This site on ketohydroxyglutarate aldolase from Mycobacteriales posed a mixed chemical problem: nonpolar side chains lay among charged residues and loop backbone, so an antibody Fv had to cover greasy surface while satisfying the polar groups beside it. Structures and changes in binding were all predicted by computation, and none was confirmed by measurement.

Target sequence: MPDITLTVADDHLANIAAVADAARAAGMRVDQVLDQVGVICGSASDDCASTLRDLDGVDAVEAAATFRLPPPDSRVQ

Starting Fv: VH: QVQLVQSGAEVKKPGSSVKVSCKASGYNFLLYIINWVRQAPGQGLEWMGRIIVIRDRTDYNGKFKGRVTITADKSTSTAYMELSSLRSEDTAVYYCARSDDDYSYFDYWGQGTLVTVSS VL: DIVMTQTPLSLPVTPGEPASISCRSSKSVENSNGYNNFYWYLQKPGQSPQLLIYQISNLFSGVPDRFSGSGSGTDFTLKISRVEAEDVGVYYCAQYNGATITFGGGTKVEIK

Predicted structure:
């Protein structure tokens, strides 16, 4: 499944956890929720990505760059 | 390999402004926060402010009230800090530092930019 | 505003001996929501600062295990079990209160 990034709408930032829950229910594997940045990172099929674009609180669904979840405290590991 | 590379040293006159750049590479610039920290000669670290890049949202240390402007250019992965109305006590090394969303620690730092304010 | 007070200001050490640095915050740092926003940084001579410890006691990647952090509430301690020559520099505690980041005044560790 391709890596994707959801950009969360400004008016949903305070409840980004609910947006992440809805994304999981739609079939997204959520790897990381960036509360301050307002982004949900993970992976989804092309069909799932289409559904994700229609969720309340999702402004954009984009193919992620080549980055995956970094180690939580690594500098170059 | 994450890198933050800052612009070169500057010599400025009192009352002028300086704009220091911080070019990021080796990671997704939009997903992280850029902080600015300064250090006067022989003194400690002083946090100046930050930018949440993808939101274009800034938070400032109130001690700098109205003199600091932090911006970012998403297309060049570069953050900027501009300090206006310079005084001799603004002579310092200025650092940019990356923080993530979760831990808020500064894991990568730029090399520092010396700004000297002298008559 | 939170004030971070480090002691001592200067710490001459003999290689191989332990060292201890204290940091006191004017307000409690403890956070029941899963984040302890307290850090230790080291600035070696002529270098940019580097992270040593986050969340009071977690060693950052690549930091030797002779470093340890402890504390709660307003009182925090960094310990070096056996000082090495490469450990010289200025140590800073820091905190993030959800709005601003505050550093301590620094503790200079040097070989005597």
């Amino acid at each position: 499944m391709p890596d994707i990034t959801l950009t969360v709408a400004d008016d949903h930032l305070a409840n980004i956890a609910a947006v992440a829950d809805a994304a999981r229910a739609a079939g997204m594997r959520v790897d990381q929720v960036l509360d301050q940045v307002g982004v949900i990172c993970g992976s989804a099929s092309d069909d799932c990505a289409s559904t994700l674009r229609d969720l309340d609180g999702v402004d954009a669904v984009e193919a992620a760059a080549t980055f995956r979840l970094p180690p939580p405290d690594s500098r170059v590991q | 390999q994450v890198q933050l590379v800052q612009s070169g040293a500057e010599v400025k006159k009192p009352g002028s402004s300086v704009k220091v750049s911080c070019k990021a590479s080796g990671y997704n610039f939009l997903l992280y926060i850029i902080n600015w920290v300064r250090q006067a000669p022989g003194q400690g670290l002083e946090w100046m402010g930050r930018i949440i890049v993808i939101r274009d949202r800034t938070d400032y240390n109130g001690k700098f009230k109205g003199r600091v402007t932090i911006t970012a250019d998403k297309s060049t992965s570069t953050a900027y800090m501009e300090l206006s109305s310079l005084r001799s006590e603004d002579t310092a090394v200025y650092y940019c530092a990356r923080s993530d969303d979760d831990y808020s620690y500064f894991d990568y730092w730029g090399q520092g930019t010396l700004v000297t304010v002298s008559s | 505003d939170i004030v971070m007070t480090q002691t001592p200001l200067s710490l001459p050490v003999t290689p191989g001996e332990p060292a201890s640095i204290s940091c006191r915050s004017s307000k409690s740092v403890e956070n029941s929501n899963g984040y302890n926003n307290f850090y230790w940084y080291l600035q070696k001579p002529g270098q940019s600062p580097q992270l040593l410890i986050y969340q009071i006691s977690n060693l950052f990647s690549g930091v030797p295990d002779r470093f340890s952090g402890s504390g709660s509430g307003t009182d925090f301690t960094l310990k070096i079990s056996r000082v090495e020559a490469e450990d010289v520099g200025v140590y800073y505690c820091a905190q993030y209160n959800g709005a601003t980041i505050t550093f301590g005044g620094g503790t200079k560790v040097e070989i005597k």

HC and LC mark the binder's heavy and light chains, each numbered sequentially; residues without a prefix belong to the target. Each variant was built on the working design, the best one up to that point.

HC Leu31Phe changed a CDR-H1 leucine that packed against Leu34 and Val39. Predicted affinity for the target fell. The variant had no reliable pose, so its contacts could not be read. Phenylalanine is also nonpolar, but its rigid ring may have fitted less well. Leucine stayed.

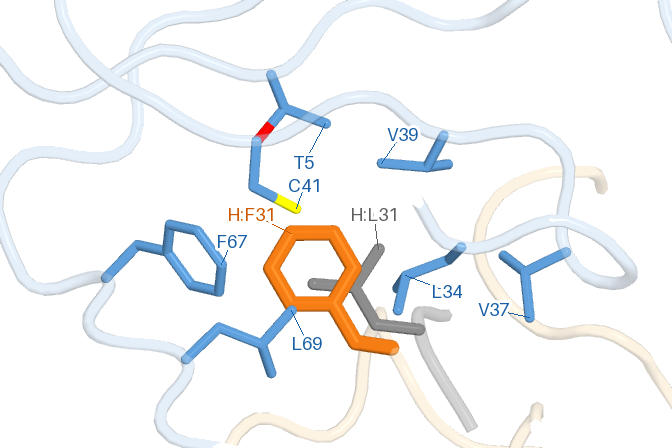
HC Leu31Phe near Leu34 and Val39, with the old side chain gray, the new one orange and target residues blue. In every panel, a dashed line is a polar contact in that particular model; the text follows the consensus of the predictions, so the two can differ.

HC Arg55His replaced a CDR-H2 arginine that formed a salt bridge with Asp10, hydrogen-bonded to the backbone of Val8, Val37 and Gly38, and lay against Leu13 and Val37. The variant was predicted to bind worse and was dropped. Its placement was uncertain. Histidine, shorter and mostly neutral, probably could not reproduce that network.

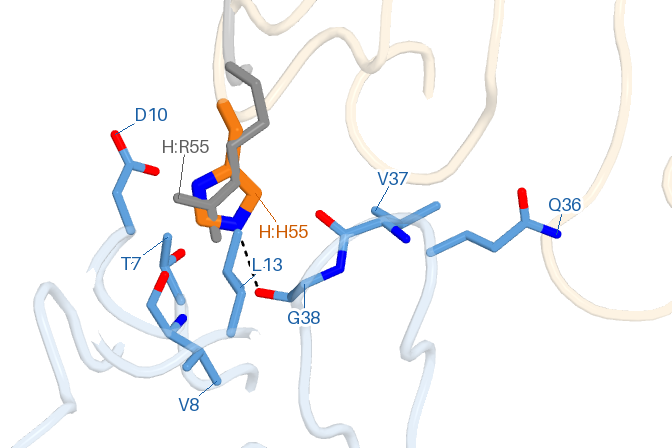
HC Arg55His with Val8, Asp10, Leu13, Val37 and Gly38.

HC Asn28Ala and LC Asn33Lys came together. HC Asn28, in CDR-H1, rested on Phe67, while LC Asn33, in CDR-L1, had no lasting target contact. This binder was predicted to outbind the working design and replaced it. HC Ala28 still touched Phe67, HC Leu30 joined it there, and LC Lys33 formed a salt bridge with Asp35. Either the less polar surface against the ring or the new charge pair could have helped; neither was tested alone.

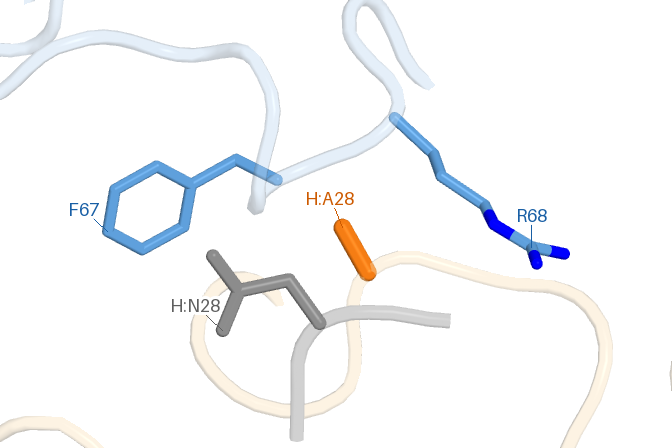
HC Asn28Ala beside Phe67 and Arg68.

HC Asp101Tyr altered a CDR-H3 residue that packed along the stretch from Leu34 to Val37 and hydrogen-bonded to the backbone of Asp35, Gln36 and Val37. Computed affinity dropped sharply, and aspartate was retained. No dependable pose emerged. A compact carboxylate suits backbone NH groups, and a bulky phenol probably could not take its place.

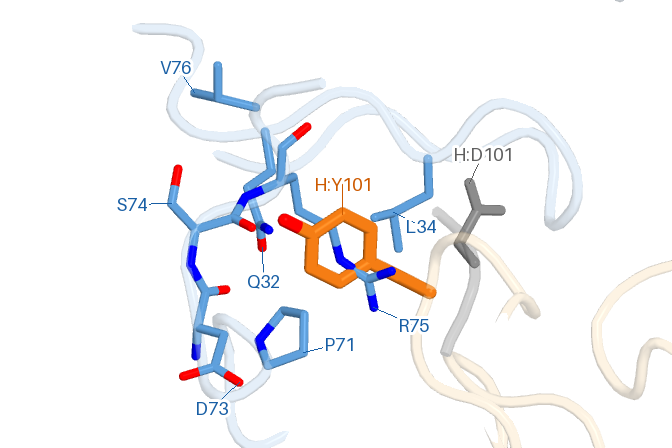
HC Asp101Tyr overlaid on the earlier design's pose, with Gln32, Leu34, Ser74 and Arg75.

LC Tyr35Ala removed a CDR-L1 ring that made no steady contact with the target. The variant was expected to bind about as well as before, and was not adopted. Alanine made no steady contact either, suggesting that the ring contributed little.

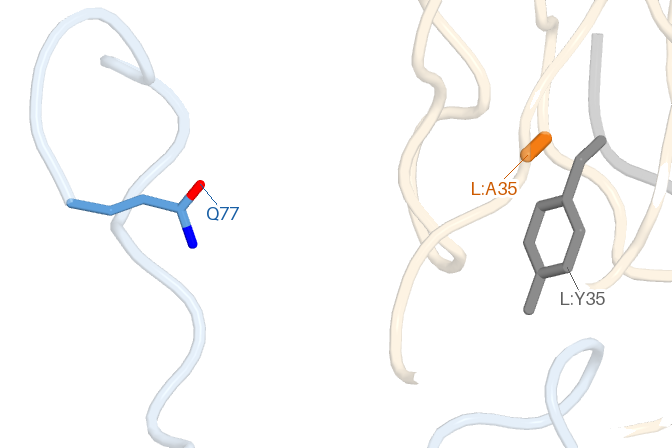
LC Tyr35Ala with Gln77.

HC Leu31Arg was paired with HC Arg55Lys. The leucine now touched Phe67 and Leu69 as well as Leu34 and Val39, and the arginine held Asp10 and the nearby backbone. In the prediction this binder fell far short of the working design, and it was discarded. It could not be placed with confidence. Charge on a nonpolar patch and the loss of arginine's forked hydrogen-bonding group were both plausible, inseparable causes.

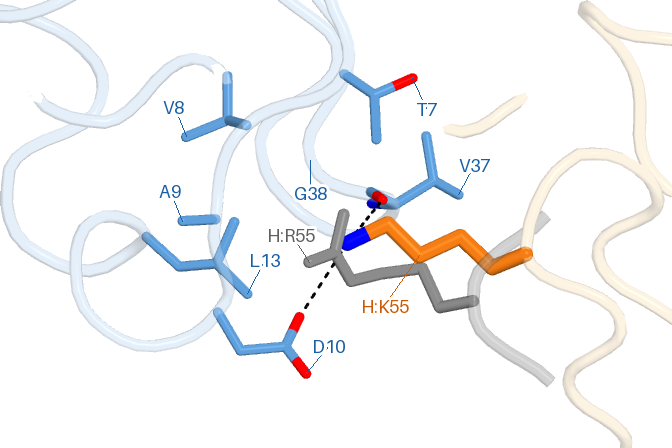
HC Arg55Lys with Val8, Asp10, Leu13, Val37 and Gly38.

LC Tyr35Phe took only the hydroxyl from the same noncontacting tyrosine. Predicted affinity was essentially unchanged, and tyrosine stayed. The pose shifted, but phenylalanine found no steady partner, consistent with a position that mattered little to the interface.

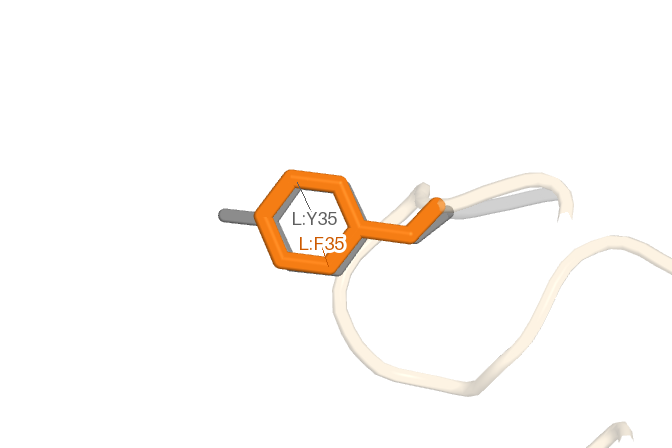
LC Tyr35Phe with the old binder laid onto the new pose and no target residue close enough to draw.

HC Leu31Glu and HC Ile33Thr changed the leucine on the nonpolar patch and a CDR-H1 isoleucine that packed on Gln36. The variant was modelled as binding much worse and was set aside. It lacked a trustworthy pose. Burying a carboxylate is costly, and threonine offers less packing surface, so either mutation might have contributed.

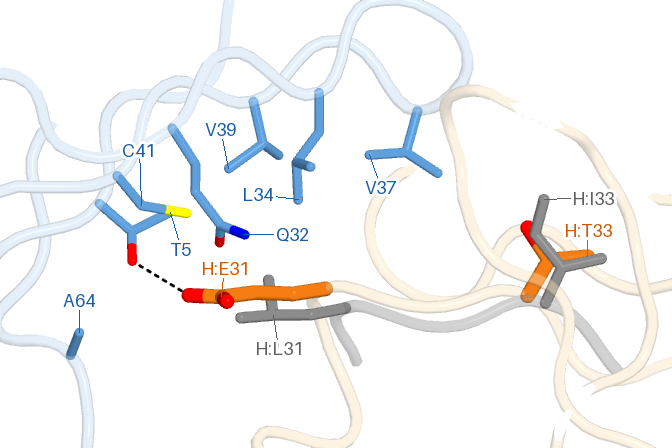
HC Leu31Glu and HC Ile33Thr with Gln32, Leu34, Val37 and Val39.

HC Leu31Phe was tried again, now on the background with HC Ala28 and LC Lys33, where leucine contacted Leu34, Val39, Phe67 and Leu69. The binder was predicted to underperform the working design and was not kept. The pose was again unreliable, suggesting that shape mattered here as well as hydrophobicity.

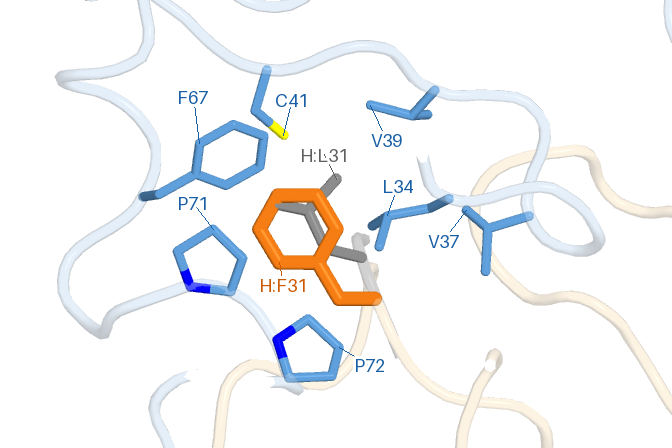
HC Leu31Phe with Leu34, Val39, Phe67 and Pro71.

HC Tyr27Pro replaced a CDR-H1 tyrosine that only grazed Arg68. Predicted affinity rose greatly, and this became the working design. Proline made no steady target contact, but the pose shifted, and packing against Val37 passed from HC Asp101 to HC Ile33. These contacts hardly explained so large a gain. Proline restricts the backbone and may have favored a useful loop shape.

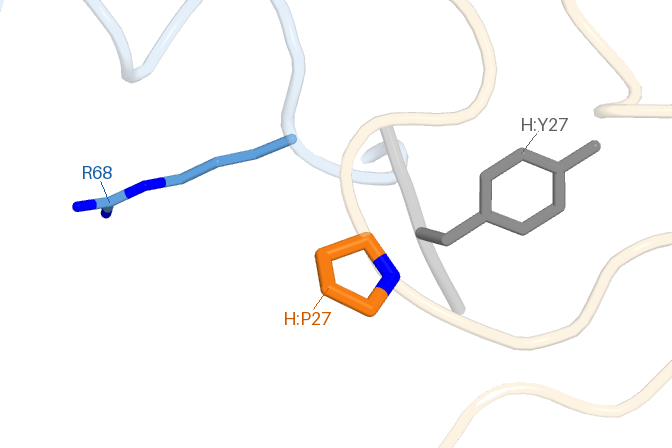
HC Tyr27Pro near Arg68.

HC Arg55Tyr put an aromatic ring in place of the arginine that engaged Asp10, Leu13 and the target backbone. The variant was expected to bind far worse and was rejected. No convincing pose was found. Like histidine, tyrosine presumably lacked the combination of positive charge and hydrogen-bond donors that suited this spot.

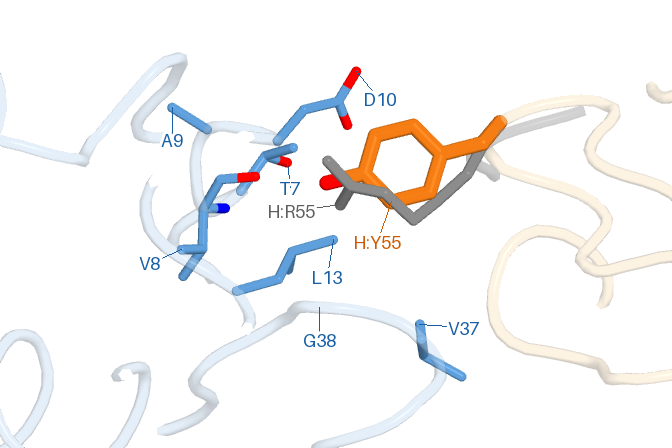
HC Arg55Tyr overlaid on the earlier design's pose, with Val8, Asp10, Leu13 and Gly38.

HC Ser99Met lengthened a CDR-H3 side chain that had no persistent target contact. The binder was predicted to outperform the working design and was carried forward. Methionine just brushed Gln36, too little to account clearly for the gain. It may have filled space at the base of the loop.

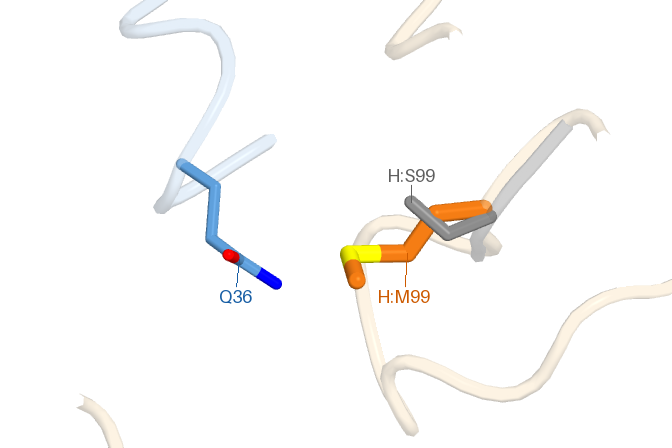
HC Ser99Met near Gln36, with the old binder laid onto the new pose.

HC Ser104Arg replaced a CDR-H3 serine that hydrogen-bonded to Gln36. Computed affinity decreased, so serine stayed. Arginine packed on Gln36 and formed a salt bridge with Asp35, but the serine's hydrogen bond and the LC Lys33 salt bridge disappeared. HC Asp101 lost its packing on Asp35, and both it and HC Asp102 now put negative charge close to that acid. The new ion pair apparently displaced an existing one while adding repulsion.

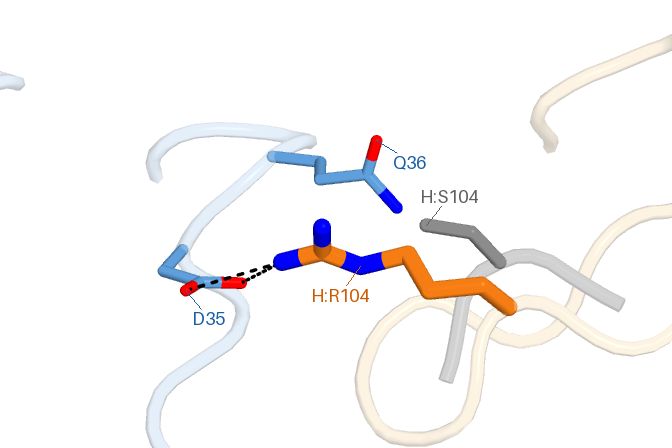
HC Ser104Arg with Asp35 and Gln36.

HC Leu31Asp came with HC Tyr108Asp. The leucine packed on Leu34 and Val39, and the CDR-H3 tyrosine lightly touched Ser74 and Arg75. The variant was predicted to bind much worse and was dropped. In a shifted pose, HC Asp31 touched only Leu34, HC Asp108 had no steady contact, and HC Leu30 left Phe67. Disruption of the nonpolar patch was a likely factor, though the mutations were not separated.

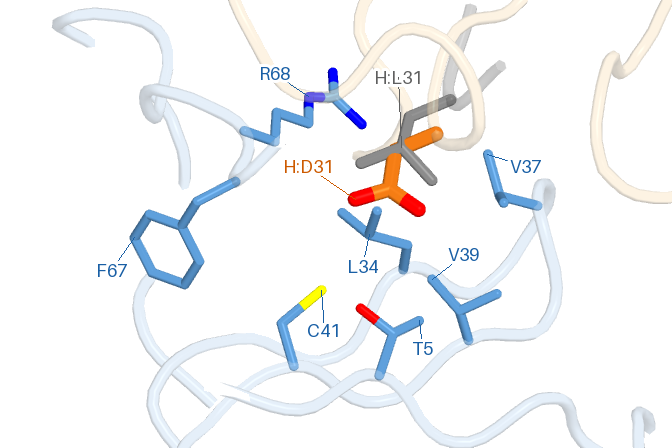
HC Leu31Asp with Leu34, Val39 and Phe67.

HC Arg55Ile and HC Asp101Gln changed the arginine paired with Asp10 and the aspartate bound to the backbone from Asp35 to Val37. This binder was predicted to trail the working design by a wide margin and was not retained. Its pose was unresolved. Isoleucine has no side-chain hydrogen-bonding group, and glutamine is longer than aspartate and neutral, so both networks may have suffered.

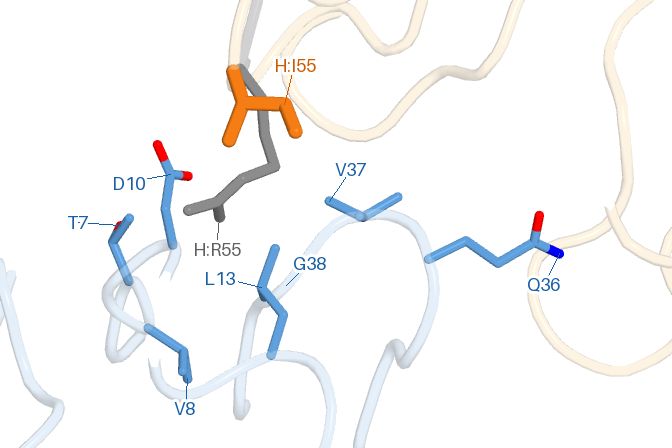
HC Arg55Ile overlaid on the earlier design's pose, with Val8, Asp10, Leu13 and Gly38.

The best design carried HC Tyr27Pro, HC Asn28Ala, HC Ser99Met and LC Asn33Lys. It had a confidently modelled interface and was predicted to bind far better than the starting Fv.

Final Fv: VH: QVQLVQSGAEVKKPGSSVKVSCKASGPAFLLYIINWVRQAPGQGLEWMGRIIVIRDRTDYNGKFKGRVTITADKSTSTAYMELSSLRSEDTAVYYCARMDDDYSYFDYWGQGTLVTVSS VL: DIVMTQTPLSLPVTPGEPASISCRSSKSVENSKGYNNFYWYLQKPGQSPQLLIYQISNLFSGVPDRFSGSGSGTDFTLKISRVEAEDVGVYYCAQYNGATITFGGGTKVEIK

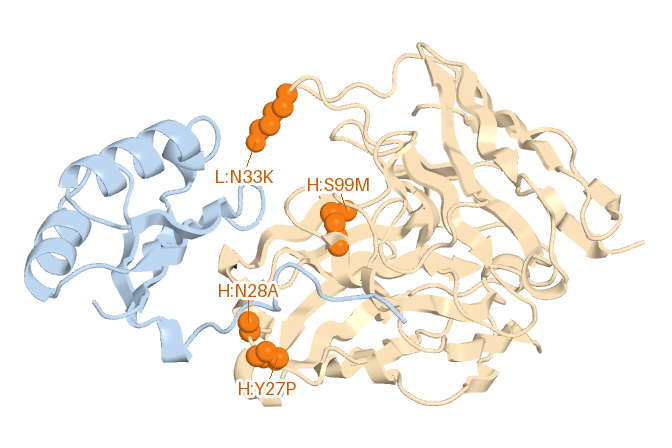
The final complex, with the target pale blue, the binder pale orange and side chains differing from the start as orange spheres.

Overall, the predictions favored keeping charged anchors on the target's backbone: arginine at HC 55, which also paired with Asp10, and aspartate at HC 101, against the Asp35 to Val37 loop. They favored leucine at HC 31 for Leu34 and Val39. In the final model, HC Ala28, HC Leu30 and HC Ile54 covered Phe67, HC Ile33 and HC Ile52 packed on Val37, and hydrogen bonds ran from HC Arg50 and HC Ser104 to Gln36 and from LC Gln50 to Gln77.

The predicted gains came from around the anchors: proline at HC 27, methionine at HC 99, and alanine at HC 28 together with lysine at LC 33 facing Asp35. LC 35 tolerated both substitutions tried. The predictions argued against rings in place of either anchor or HC Leu31, and against an arginine at HC 104 competing for Asp35. Charge at HC 31 also looked unfavorable, although it was only tested alongside other mutations.